Side-chain recognition between a minibinder and U1-hexatoxin-Iw1e

The target was U1-hexatoxin-Iw1e from Illawarra wisharti.

Target sequence: EQCGDKVCGEGTCCSEFPVVHCRELGIVDDLCMSPGETTDSGRYLFFCPCETGLRCDKNDWTCKQDSS

Starting binder sequence: QNFLANVGLPFSPRLERSLEEFFNRVRILIARVLAQIASGASTAEIQRGLRDLQRARSMLTDIFRNQARKAGLSDEEGDRKLQSVMDEVTAAAQ

A model of the two together, with the target as the first chain:
Amino acid sequence: EQCGDKVCGEGTCCSEFPVVHCRELGIVDDLCMSPGETTDSGRYLFFCPCETGLRCDKNDWTCKQDSS
Amino acid sequence: QNFLANVGLPFSPRLERSLEEFFNRVRILIARVLAQIASGASTAEIQRGLRDLQRARSMLTDIFRNQARKAGLSDEEGDRKLQSVMDEVTAAAQ
């Protein structure tokens, strides 16, 4: 994923704030954004989505084990 | 800064660290919006900053209410605790 003058590798996302940077995907109990919930520029505003296999709980915005 | 020292909610250690990071980002965002207003930035720039702040506030409201419920407290008590922290963050941004 292109992120300013860098490319974010697997296991990371492009985050916009406070400056554009690559950031690791969330693990359990990390704060998160929902997948695809980006700004108009396509970057995540505050936090990344969760690591594969976890879900971002919309009730408290933390990553949870997928318990289904 | 440690905005969560006196909140009294059952944050896990990991969530507490993430929330301190989040509140520092909110502080930076408030400071940017205030500087944009003072410098006469465009309406669109200021409105974008205010929209981002509103998103942060919405997420923090959900987080604080969830933690309040875990502690046996009402949503209103969670809201009051968040407002107290936000007052500190706002003061730190100025």

All structures and binding outcomes described here were predicted by computation, and none was measured in an assay.

Giving the starting binder R55L produced no appreciable change in predicted binding. In the second helix, R55 had formed a salt bridge with target E37 and rested against W61, whereas leucine only grazed target L45. The salt bridge therefore seemed dispensable, and the starting design remained the running best.

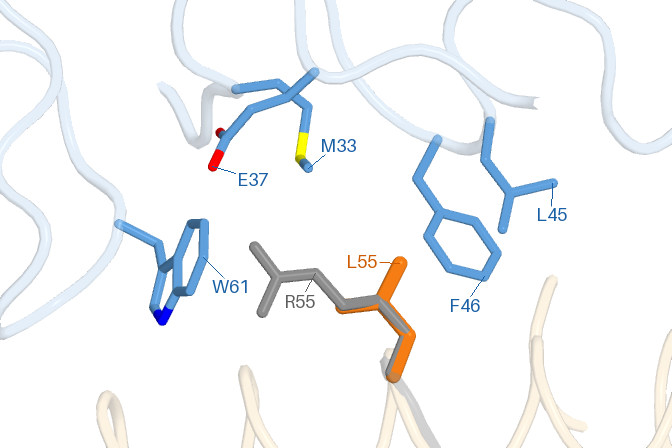
R55L is shown with target M33, E37, L45 and W61, with the old side chain gray, the new one orange and target residues blue. Here and below, any dashes link polar atoms that lie close in one sampled model; the description keeps to bonds found in a majority of the models.

Introducing R55F improved predicted binding. Phenylalanine also gave up the salt bridge, but it lay against target M33 and W61, suggesting that an aromatic ring could cover a nonpolar patch that leucine missed. This candidate became the running best.

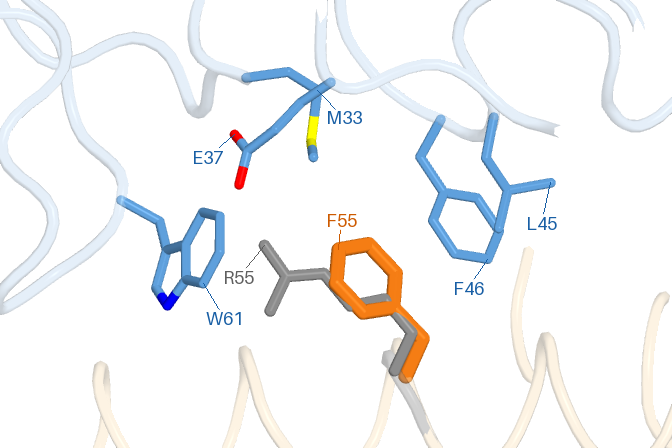
R55F is shown with target M33, E37 and W61.

The S18K candidate, built from the running best, was predicted to be a slightly weaker binder. Lysine kept the first-helix serine's contact with target L31 and added a salt bridge to D30. Elsewhere, binder E21 lost its salt bridge to target R23, one of several losses that may have outweighed the gain. Serine stayed.

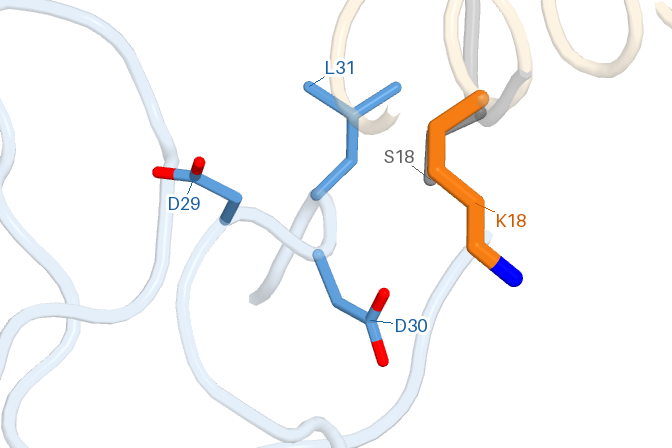
S18K is shown with target D29, D30 and L31.

In a word, the prediction for R14H+L29M+M59Y was worse. Histidine replaced a salt bridge to target D30 with a hydrogen bond, methionine added target L45 to the F17 contact, and tyrosine newly reached target F47 and the C32 backbone. Binder F22, however, parted from target L31. The set was dropped, with no single substitution identifiable as the cause.

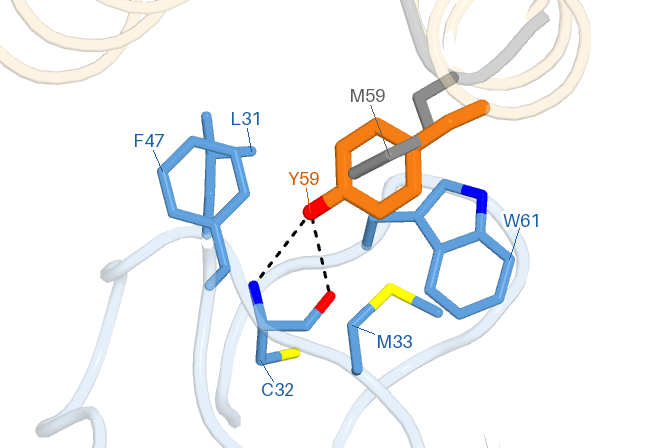
M59Y is shown with target C32, M33, F47 and W61.

When the binder took on L15T+D52R+Q54R, the result was stronger predicted binding. Binder D52 had sat close to the like-charged target E16, and arginine turned that likely repulsion into a salt bridge. Threonine exchanged packing against target L31 for a hydrogen bond to the D29 backbone, while position 54 made no lasting contact either way. The charge reversal was a plausible but unisolated contributor, and all three were carried forward.

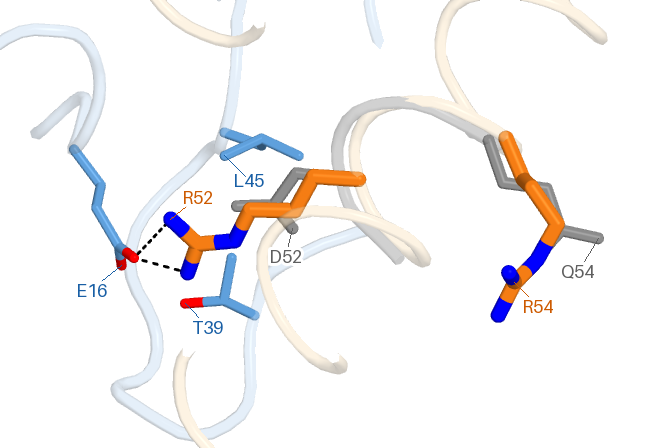
D52R+Q54R is shown with target E16, T39 and L45.

Introducing T15Y+F23L+N66T brought a decline in predicted binding. Tyrosine abandoned the target D29 backbone for D60 and T62, and binder L19 lost touch with target L31. T66 still met target D60 and bonded to the N59 backbone, while position 23 stayed outside the interface. A looser hold on the target's D29 to L31 loop may have been responsible, and the set was discarded.

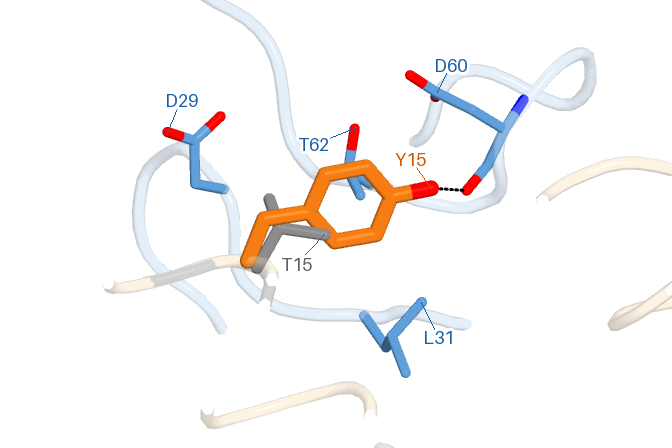
T15Y is shown with target D29, L31, D60 and T62.

Built from the running best, the L29W candidate was the weaker binder in the model and was not kept. Leucine had touched target F17 and F46. Tryptophan met F17 and P18 instead, and binder I28 and R32 both lost their packing against target F17, as though the large ring had crowded its neighbors.

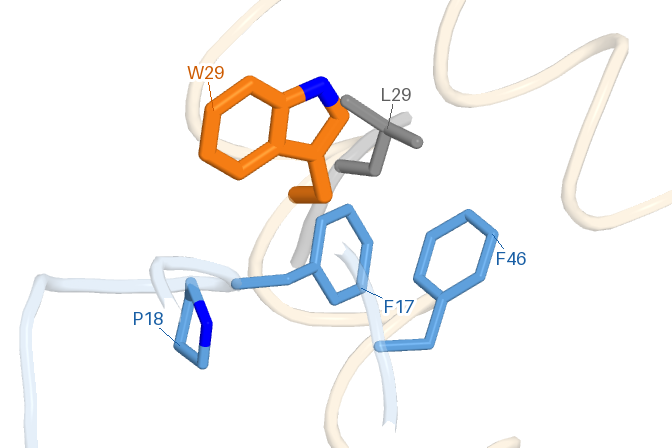
L29W is shown with target F17, P18 and F46.

The predicted effect of T15N+R25W+M59W came down to one word: worse. N15 and W59 both gained contact with target L31, while W25 traded backbone hydrogen bonds to target F17 and F46 for wider nonpolar packing. Binder S12 and S18 lost their hydrogen bonds to target D29 and L31, respectively. The added surface apparently did not repay these losses, and the running best stood.

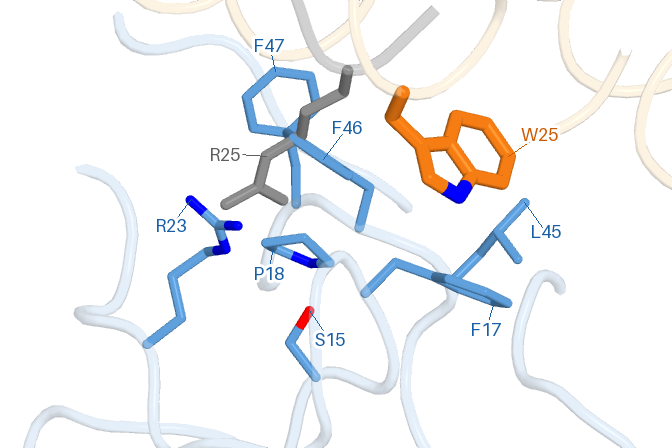
R25W is shown with target F17, R23, L45 and F46.

Giving the binder Q36D+Q47E left predicted binding about the same. Neither position held a steady target contact as an amide or as an acid, which probably explained the indifference. Neither substitution was retained.

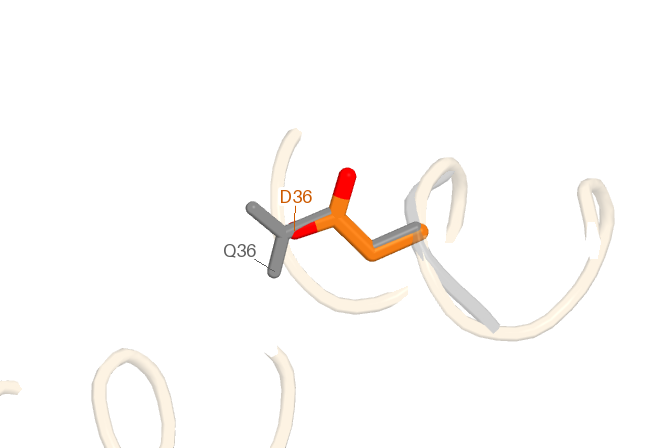
Q36D is shown, with no target residue near enough to draw.

Introducing T15Y+R25M+F55L weakened predicted binding. Tyrosine again forfeited the bond to the target D29 backbone, and leucine left target M33 and W61 for F46. Methionine replaced arginine's backbone hydrogen bonds with packing across target F17, F46 and F47. The three effects could not be separated, and the candidate was set aside.

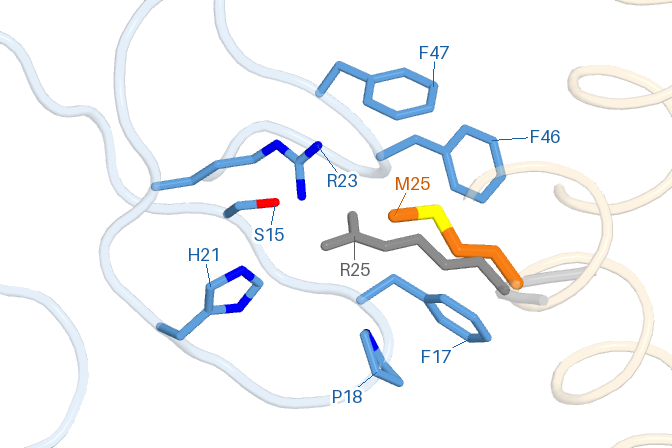
R25M is shown with target F17, R23, F46 and F47.

The T15R+D62I+N66Y candidate was predicted to bind far more weakly than the running best. R15 formed salt bridges with target D29 and D60, but lost threonine's backbone bond and approached the positive target K64. Isoleucine could not keep aspartate's hydrogen bond to target W61, and Y66 merely preserved contact with target D60. The lost hydrogen bonds and charge repulsion may have outweighed the new ion pairs, and nothing was carried forward.

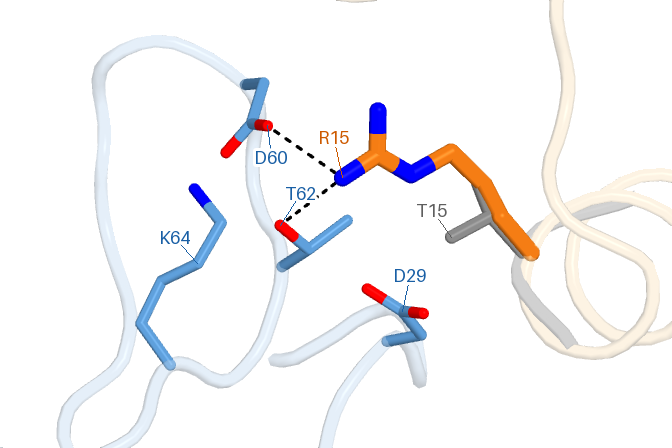
T15R is shown with target D29, D60, T62 and K64.

In brief, the prediction for F22Y+I28V+D62W was far worse, and the set was dropped. Binder F22 had nestled among target L31, F46 and F47, binder I28 had touched target F17 and P18, and binder D62 had bonded to target W61. The candidate could not be placed reliably on the target, so no new contacts were available to explain the loss.

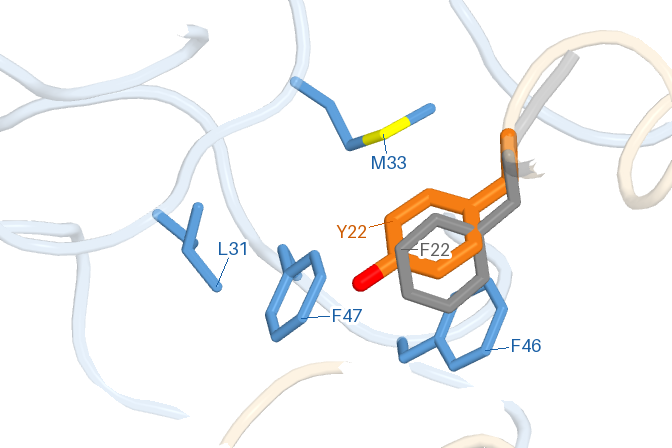
F22Y is shown with target L31, M33, F46 and F47, with the old binder laid onto the new pose.

When the binder took on S18L, the result was a large loss of predicted binding. Leucine touched target D30 and L31 but lacked serine's hydrogen bond to the L31 backbone, and binder S12 and R14 lost contacts with the same loop. Together with the milder setback from lysine, this suggested that a small polar side chain fitted best. Serine was retained.

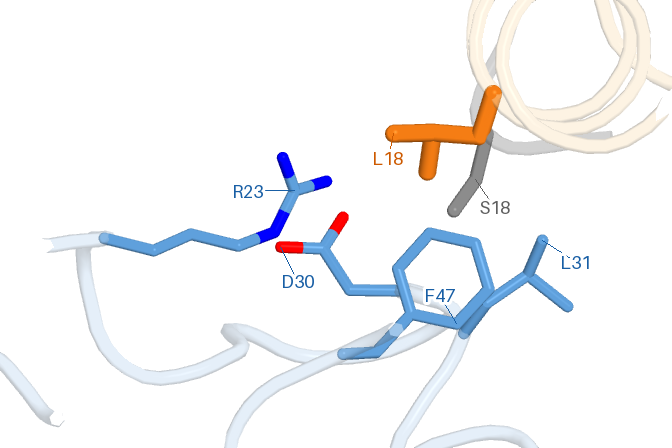
S18L is shown with target R23, D30, L31 and F47.

Introducing E20Q+F23L gave no real shift in predicted binding, and the running best was unchanged. Neither first-helix position engaged the target steadily before or after. This implied that F23L had probably contributed little to the decline with T15Y+F23L+N66T.

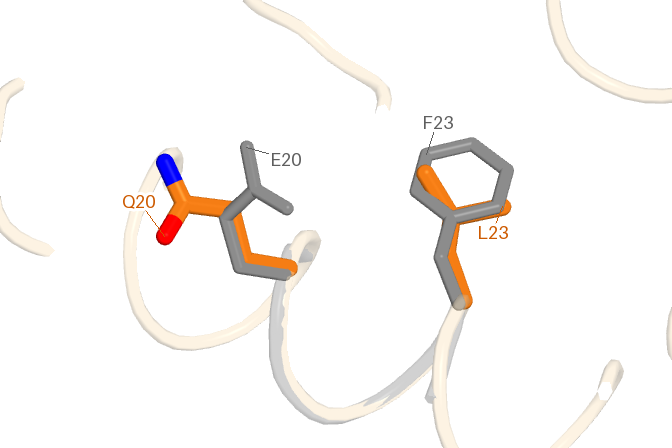
E20Q+F23L is shown, with no target residue near enough to draw.

The S12H+E21V+R52K candidate, made from the running best, was the weaker binder by prediction and was discarded. Histidine preserved the hydrogen bond to target D29, and lysine the salt bridge to target E16. Valine lost the salt bridge to target R23 and scarcely reached F47, making it the likeliest cause, though it was never tested alone.

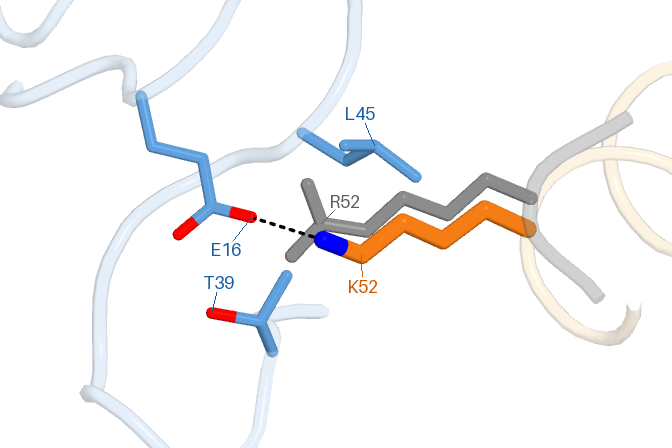
R52K is shown with target E16, T39 and L45.

The short verdict on R25E+R52Y+N66K was slightly better predicted binding. Binder R25 had lain near the like-charged target R23, and glutamate formed a salt bridge there at the cost of its backbone hydrogen bonds. Tyrosine held target E16 by a hydrogen bond in place of a salt bridge and reached T39. Lysine, where asparagine had only touched target D60, paired with both D57 and D60, although target K64 was close. The three entered the running best together.

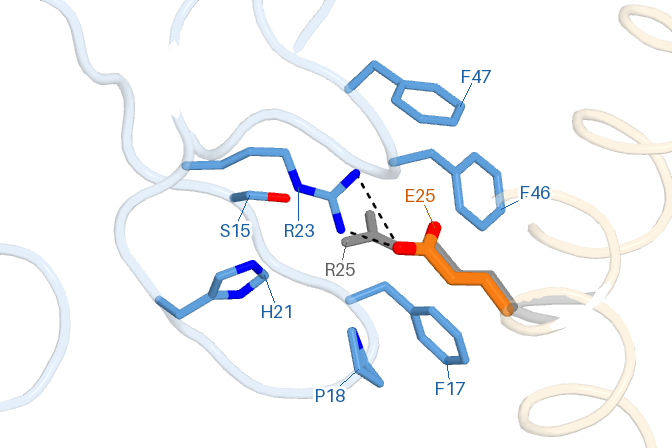
R25E is shown with target F17, P18 and R23.

Giving the binder R14N made little difference to predicted binding. Asparagine surrendered the salt bridge to target D30 and bonded to the V28 backbone. Binder R17 then paired with target D30, which may have compensated. R14 was kept.

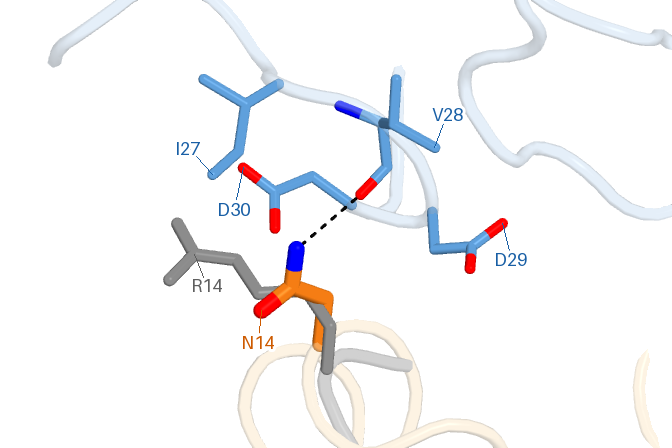
R14N is shown with target I27, V28, D29 and D30.

Introducing E25M+Y52R improved predicted binding, and both were kept. Methionine gave up the salt bridge to target R23 and lay against F17, F46 and F47, an aromatic cluster suited to a flexible nonpolar chain. Arginine restored the salt bridge to target E16. Neither could be credited alone, but the result suggested that the earlier loss with M25 had owed more to the accompanying T15Y and F55L.

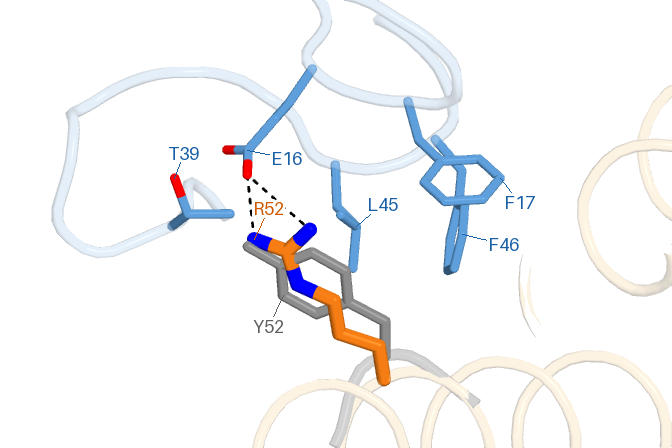
Y52R is shown with target E16, T39 and L45.

This candidate was the best overall. It differed from the start by L15T+R25M+D52R+Q54R+R55F+N66K and was predicted to bind far better, with a confidently modelled interface.

Final binder sequence: QNFLANVGLPFSPRTERSLEEFFNMVRILIARVLAQIASGASTAEIQRGLRRLRFARSMLTDIFRKQARKAGLSDEEGDRKLQSVMDEVTAAAQ

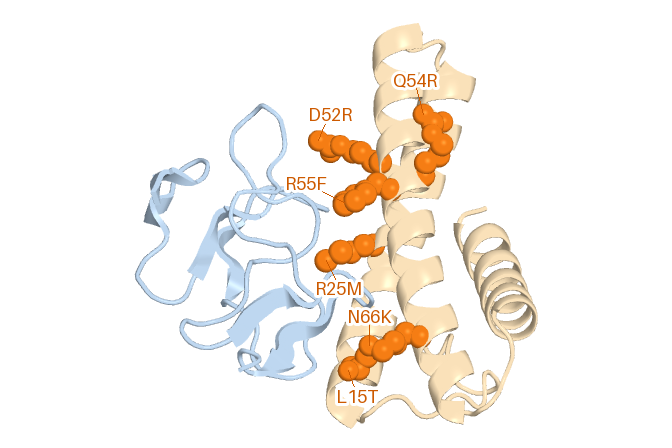
The final complex is shown with the target pale blue, the binder pale orange and the side chains that differ from the start as orange spheres.

The predictions favored a nonpolar center spread across two helices. Binder F22, M25, I28 and L29 covered the target surface formed by F17, P18, L31, F46 and F47, while binder F55, M59 and I63 covered the patch around target M33 and W61. At position 55, an aromatic ring did better than arginine or leucine.

Around that center, the favored designs matched charges: binder E21 with target R23, binder R52 with target E16, and binder K66 with target D57 and D60. They also kept the small hydroxyl-bearing T15 and S18 bonded to the target backbone at D29 and L31, and binder D62 bonded to target W61. Most of these preferences were inferred from grouped substitutions.

The predictions disfavored larger side chains at binder positions 18 and 29 and, less certainly, bulky replacements at 15, 59 and 62 or removal of the acid at 21. Extra contacts generally failed to help when they came at the expense of the hold on the target's D29 to L31 loop.